# Side chains at a nanobody interface

The target is the polymerase beta nucleotidyltransferase domain-containing protein from Ignavibacteria.

Target sequence: MNKAELKNKIVDSLKGEKEIERIIIFGSFNKSKSPNDIDIAVVQNSSDNYLTLALKYRKLIRNISKEIAVDIFPIVGKNKNSFFTSEVASGEVIYARGN

Starting nanobody: EVQLVESGGGLVQPGRSLTLSCAASGFTISNYLMTWYRQAPGKQRELVAFIQKRYGLYADSVKGRFTISRDNAKNSIYLQMNSLRPEDTALYYCAAELRYSKYDSGEPDYWGQGTQVTVSS

The predicted pose of the binder on its target:
């Protein structure tokens, strides 16, 4: 599966979740011809804790995990995140929920 | 043979600290999602923390008090537990889930036997 197909499949697996505002690919995935893993930030507005959300999103993208190792990180959209701020800010937005 | 061996548990007073260790053998932890779980008597097992690359994610009940870390050279993960409370009393398990998995269960592939942490005055 090529990079574009992987990105489309990630979006299709996650976009049904109403709390998701944006999906961002960050880290080395786009910089490598043959990436070993994919880092996904899920910008969302849920009141659930990060751990519950991380487990939910990992389950939703399990079909991608059969193809490539996946790290998935829920983050809060409008607030400063205490981690991932610079790496995620420079990432590729592959999905944004319209108004 | 795959093994996960936890250590560092014990009886401590409230407000004190413990460091748990989990040593892996038979596989390389860098290929796995490494996780700490705990189970108190009469309660369901709950996820405490997991680590992806260098980033720890935590249950709300331990955030700010516990820190998960990884040492790939020692093939081990650690849980630094500060400001311990009686509610933290539990059997603590290390677990490993392959980061890309053929399994559809969503559960860890390997479990340790656990190490007991008891927080009591």
């Amino acid at each position: 599966m090529n990079k574009a197909e992987l990105k489309n499949k990630i979006v299709d697996s996650l976009k049904g979740e109403k709390e998701i505002e944006r999906i961002i690919i960050f880290g080395s995935f786009n910089k490598s011809k043959s990436p070993n893993d994919i880092d996904i930030a899920v910008v969302q507005n849920s009141s659930d804790n990060y751990l519950t959300l991380a487990l939910k999103y990992r389950k939703l993208i399990r079909n991608i995990s059969k193809e490539i190792a996946v790290d998935i990180f829920p983050i809060v959209g409008k607030n400063k995140n205490s981690f991932f701020t610079s790496e995620v800010a420079s990432g590729e937005v592959i999905y944004a929920r319209g108004n | 043979e795959v093994q996960l061996v936890e250590s560092g548990g014990g009886l401590v007073q409230p407000g004190r600290s413990l460091t748990l260790s989990c040593a892996a053998s038979g596989f390389t932890i860098s290929n796995y999602l490494m996780t700490w779980y705990r189970q108190a008597p009469g309660k369901q097992r709950e996820l405490v923390a997991f680590i992806q690359k260098r980033y720890g994610l935590y249950a709300d009940s331990v955030k700010g008090r516990f820190t998960i870390s990884r040492d790939n050279a020692k093939n081990s993960i650690y849980l630094q537990m500060n400001s311990l409370r009686p509610e933290d009393t539990a059997l603590y398990y290390c677990a490993a889930e392959l980061r890309y998995s053929k399994y559809d269960s969503g559960e860890p592939d390997y479990w340790g036997q656990g190490t007991q942490v008891t927080v009591s005055s």

All structures and binding effects here are computed rather than measured.

## CDR2 and its surroundings

Swap in L57K and E97T together and the nanobody ends up a weaker binder, by prediction. Its L57, in CDR2, grazes target L51, A54, F73 and P74, while its E97, in CDR3, grazes target R58. The mutant cannot be placed reliably. Lysine may suit that nonpolar patch poorly, but neither swap is isolated. The start remains the working design.

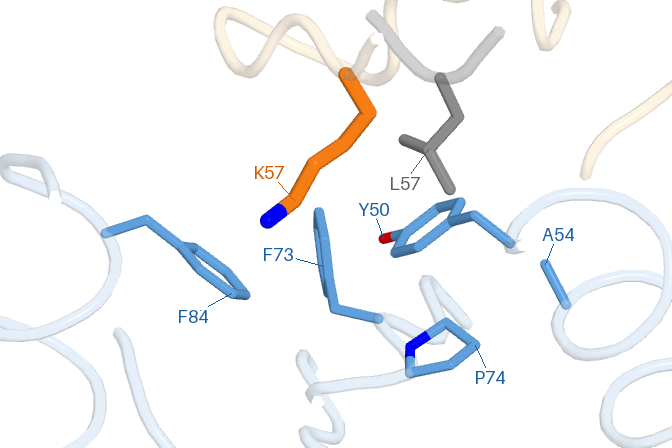
L57K beside target Y50, A54, F73, P74 and F84, with the old side chain gray, the new one orange and target residues blue. In every panel, a dashed line is a polar contact in that particular model; the text counts only contacts that most of the models share.

For the L57I mutant, predicted binding improves. Leucine's glancing contacts give way to packing against target Y50 and L51, although binder F50 loses its contact with target A54. Branching nearer the backbone probably fits this surface better. I57 enters the working design.

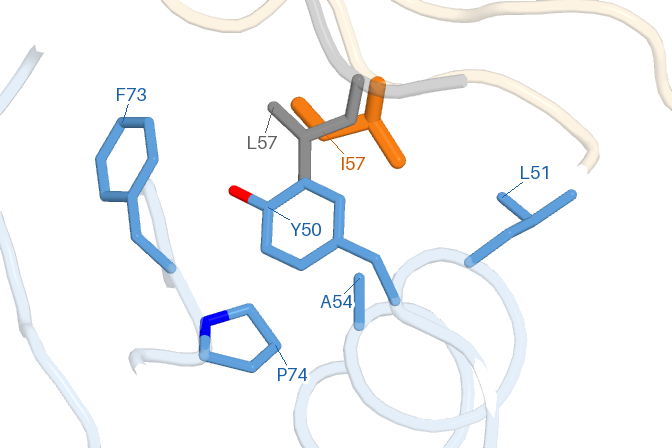
L57I beside target Y50, L51, A54, F73 and P74.

Q52Y with Y55L brings a large predicted loss in complex formation. In CDR2, Q52 lies against target D71 and F73 and hydrogen-bonds to the I72 backbone. Binder Y55 meets target F73, F83 and F84 and hydrogen-bonds to E87. The mutant has no dependable pose. Losing the amide, the phenol or both could be responsible, and the pair is dropped.

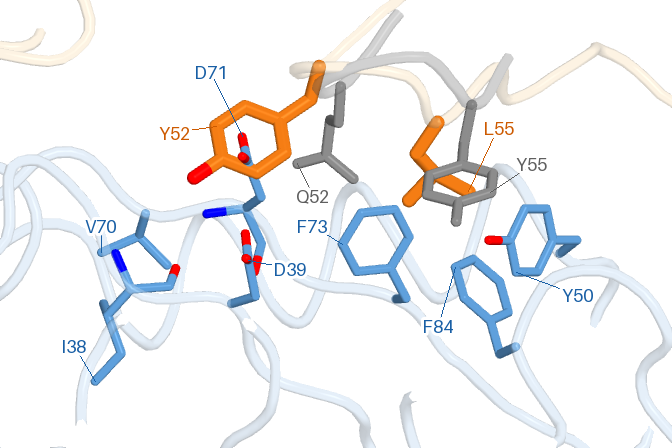
Q52Y and Y55L laid onto the earlier pose, near target D71, F73 and F84.

## CDR3 and the edges of CDR2

Y100D renders the binder neither more nor less potent in the model. Y100, in CDR3, rests on target K66 through A69, whereas aspartate only brushes target R62. The pose shifts: binder F50, Q52 and K53 gain packing on target A54, R58 and A69 respectively, while Q52 leaves target F73 and K53 loses salt bridges to target D39 and D71. These changes may cancel out. Y100 stays.

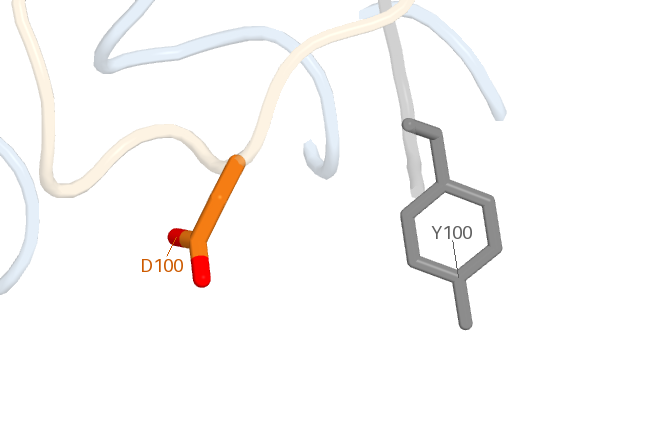
Y100D, with the old binder laid onto the new pose.

Swap in A59M and the mutant is expected to bind much like the working design. Either CDR2 side chain only skims target L51, so the longer one apparently finds nothing more to grip. A59 is retained.

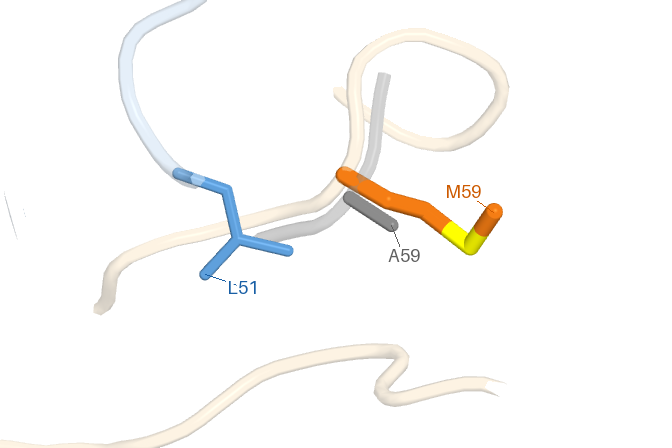
A59M beside target L51.

For the D104W mutant, computed binding is essentially unchanged. D104, in CDR3, packs against target R62 and forms a salt bridge with it; tryptophan keeps only the packing. An aromatic face against arginine may compensate, or the bridge may be worth little. The swap is not kept.

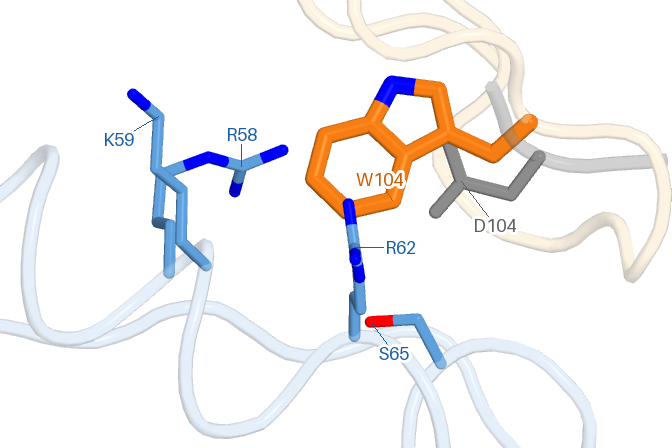
D104W near target R58, K59, R62 and S65.

Y103N makes no appreciable difference to modelled complex formation. Neither residue holds a lasting target contact at this CDR3 position, which plausibly explains the tolerance. Y103 remains.

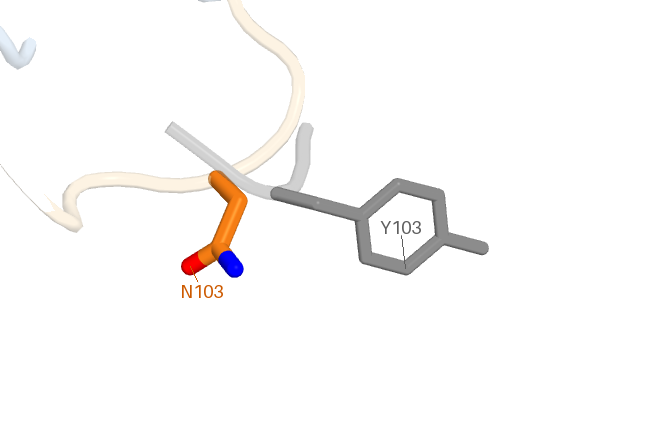
Y103N, with no target residue near enough to draw.

G56Y renders the binder far less potent, by prediction. G56, in CDR2, makes no persistent target contact, yet the mutant cannot be positioned with confidence. Lost contacts do not explain this; the loop may need a backbone shape that glycine adopts easily. G56 stays.

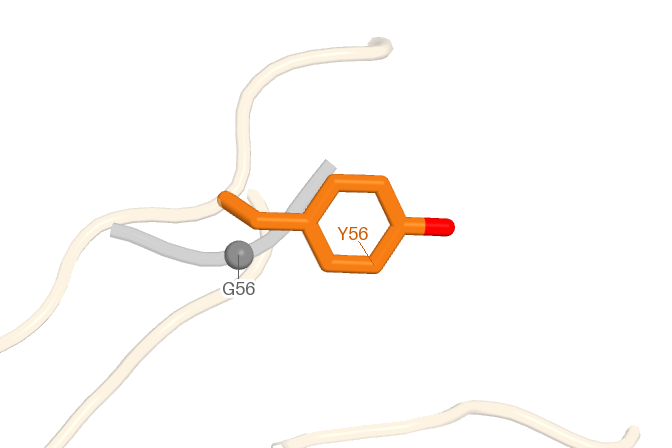
G56Y laid onto the earlier pose.

Swap in Y100N and predicted affinity ends up about where it was. Of tyrosine's contacts with target K66 through A69, asparagine preserves only I68. As with Y100D, the ring seems dispensable, and the working design is unchanged.

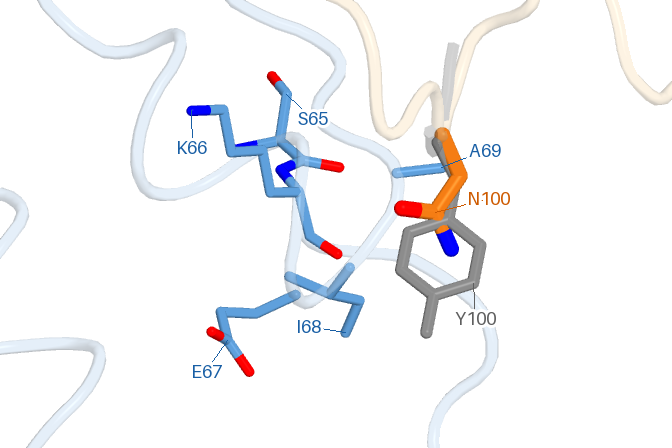
Y100N beside target S65 through A69.

For the G56V mutant, predicted binding deteriorates sharply. Again a glycine without steady contacts is replaced, and no reliable pose results. Since even valine is costly, a need for glycine's flexibility or tiny size looks more likely. G56 is kept.

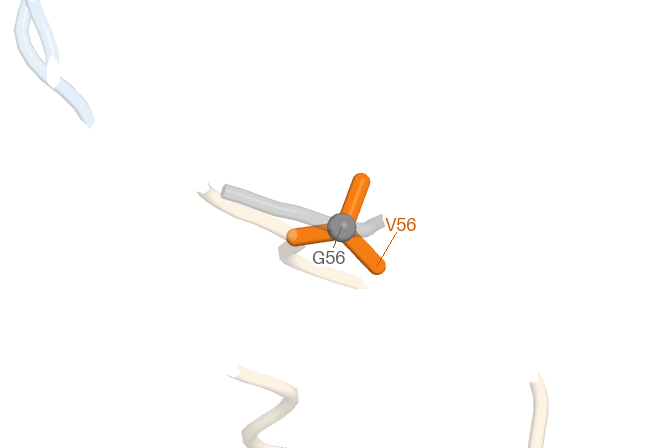
G56V laid onto the earlier pose.

I57W brings a large loss in computed complex formation. Isoleucine sits against target Y50 and L51, while the tryptophan mutant has no trustworthy placement. Both are hydrophobic, so the indole is probably too bulky. I57 stays.

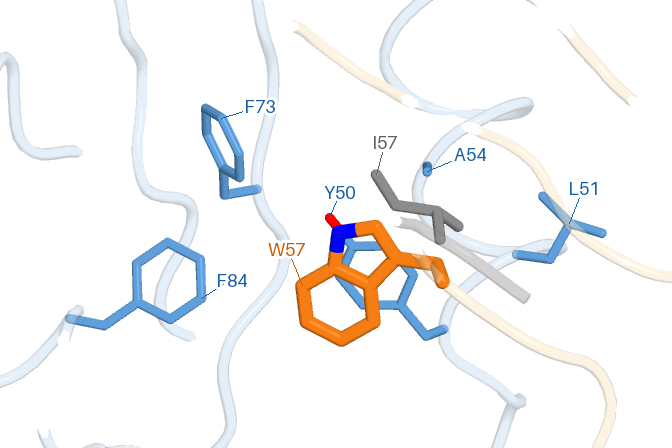
I57W near target Y50, L51, A54, F73 and F84.

## CDR1, CDR3 and the target's basic residues

Y100R renders the binder more potent in the model. Like tyrosine, arginine lies along target E67, I68 and A69, but it also hydrogen-bonds to the backbone of K66 and E67. Carbonyls near a helix end are good partners for a long, positive hydrogen-bond donor, which may explain its advantage over tyrosine, aspartate and asparagine. R100 joins the working design.

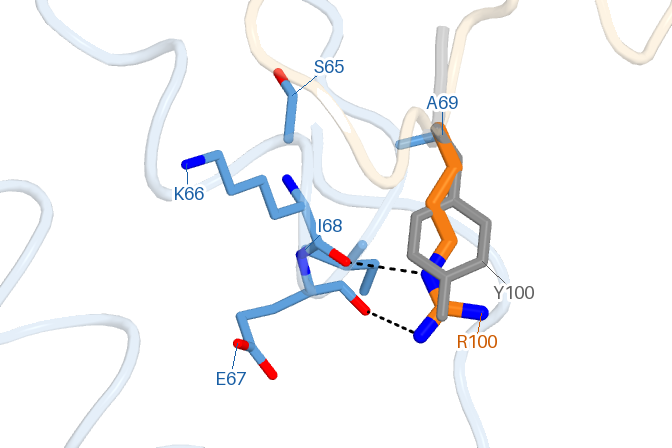
Y100R beside target S65 through A69.

Swap in L33E and the nanobody is predicted to be a much weaker binder. In CDR1, leucine's packing against target R58 becomes a salt bridge. That pairing looks attractive, but it may not repay the lost nonpolar contact and the cost of stripping water from glutamate. L33 is retained.

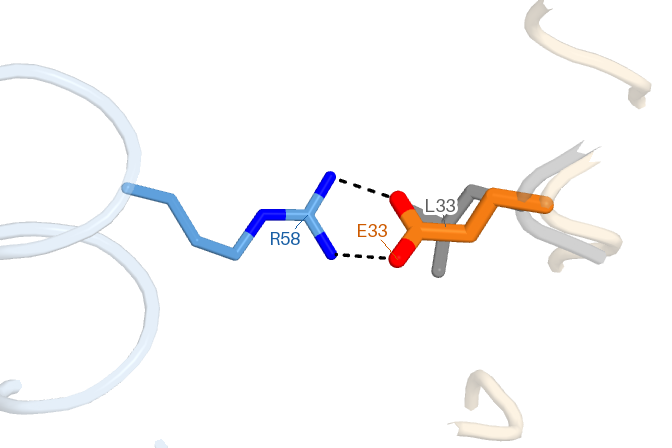
L33E beside target R58.

For the G106R mutant, expected binding holds about level. This CDR3 glycine just reaches target R62. Arginine packs against that residue but brings positive charge close to target K59 and R62, so repulsion may offset the added contact. G106 stays.

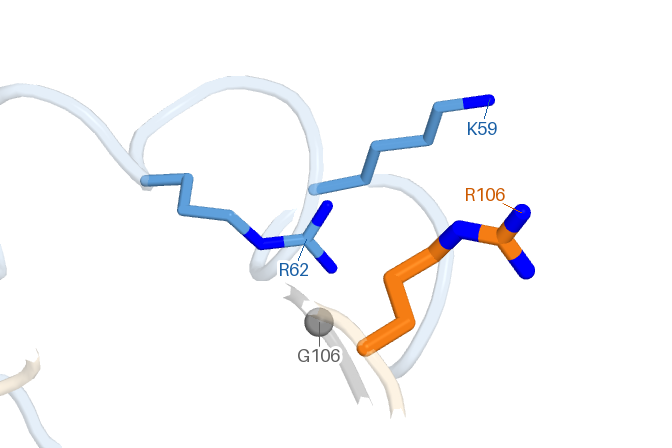
G106R near target K59 and R62.

S101P yields a predicted gain in complex formation. In CDR3, serine lightly touches target S65 and K66, whereas proline settles against S65; binder R100 meanwhile stops packing on target E67. The ring may both improve the fit and stiffen the loop in a useful shape. P101 is carried forward.

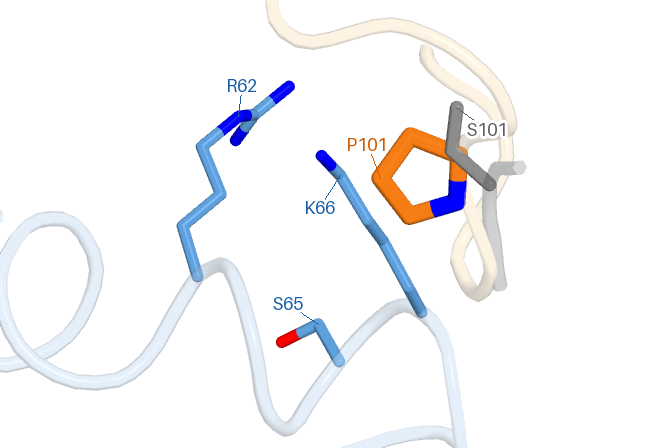
S101P near target R62, S65 and K66.

P101G renders the binder less potent, as computed. Packing on target S65 fades to light contact with S65 and K66, and binder R100 loses its hydrogen bond to the target K66 backbone. This fits the idea that proline steadies its neighbour, and P101 remains.

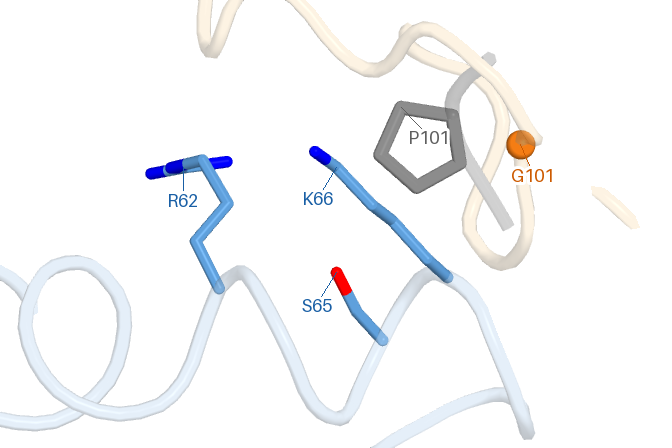
P101G near target R62, S65 and K66.

Swap in R100Y and modelled binding ends up far weaker. The hydrogen bonds to the target K66 and E67 backbone vanish, and tyrosine merely grazes target S65 and A69. Binder L33 and L47 also lose their packing on target R58 and L55, respectively. The reversal costs more than Y100R gains, perhaps because a loop containing P101 accommodates tyrosine less well. R100 stays.

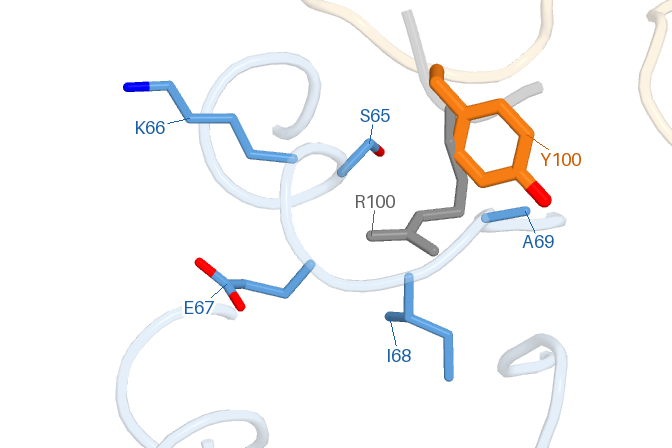
R100Y beside target S65 through A69.

## CDR2 against the aromatic patch and strand

For the mutant combining R54K and I57A, predicted binding improves. Binder R54 has no stable target contact, but K54 lies against target F83. Binder A57 keeps isoleucine's packing on target Y50 and gives up L51. The new lysine contact, the reduced bulk or both may help; their shares cannot be separated. Both enter the working design.

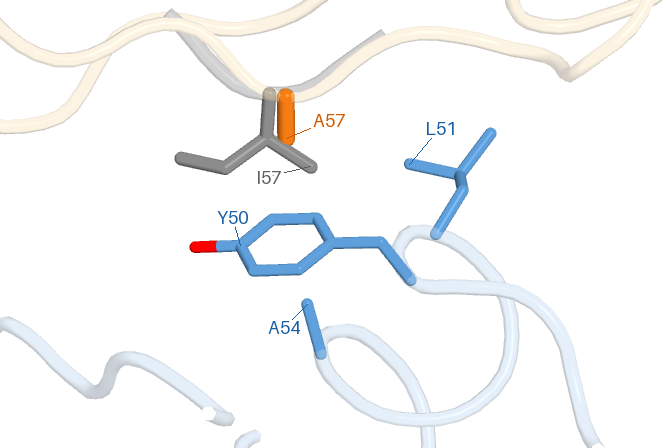
I57A beside target Y50, L51 and A54.

Q52F causes a large predicted loss in complex formation. Glutamine hydrogen-bonds to target R58 and the I72 backbone while packing against D71 and F73. The mutant yields no convincing pose. A phenyl ring cannot replace those hydrogen bonds and may crowd the target strand, in keeping with the earlier mutant containing Q52Y. Q52 is kept.

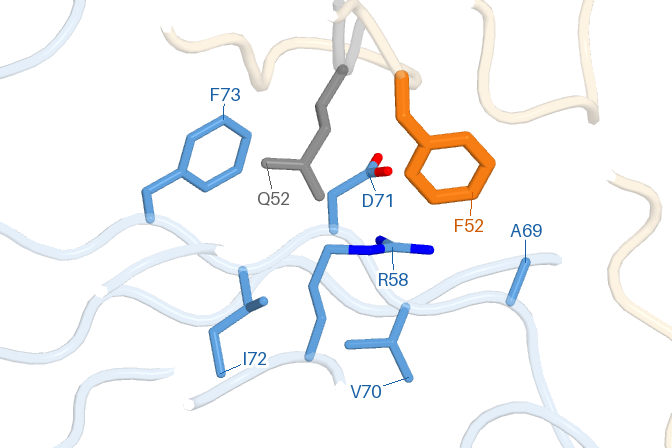
Q52F laid onto the earlier pose, near target R58, D71, I72 and F73.

## The whole interface

The best design in the series carries R54K, L57A, Y100R and S101P. It is predicted to bind far better than the start, with a confidently modelled interface.

Final sequence: EVQLVESGGGLVQPGRSLTLSCAASGFTISNYLMTWYRQAPGKQRELVAFIQKKYGAYADSVKGRFTISRDNAKNSIYLQMNSLRPEDTALYYCAAELRRPKYDSGEPDYWGQGTQVTVSS

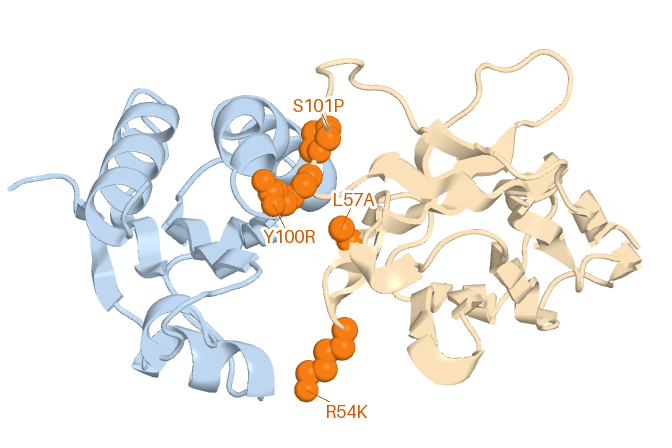
The final complex, with the target pale blue, the binder pale orange and side chains that differ from the start as orange spheres.

The predictions favor nonpolar packing along the target helix spanning Y50 to R58, supplied by binder L33, L47, F50 and A57, with binder D60 hydrogen-bonding to target N49 nearby. The target strands call for polar partners: binder Q52 bonds to the I72 backbone, binder K53 and R99 pair with target D37 and D71, and K53 also reaches target D39. Binder K54 and Y55 cover the target's F73, F83 and F84, with the tyrosine also bonding to target E87.

In CDR3, the predictions favor arginine at 100 for the target K66 and E67 backbone, and proline at 101 beside it. Binder positions 59, 103, 104 and 106 tolerate the swaps tried without benefit. The models argue for keeping glycine at binder position 56 and a small or medium aliphatic side chain at 57, and for avoiding aromatic rings at 52, tryptophan at 57 and glutamate at 33.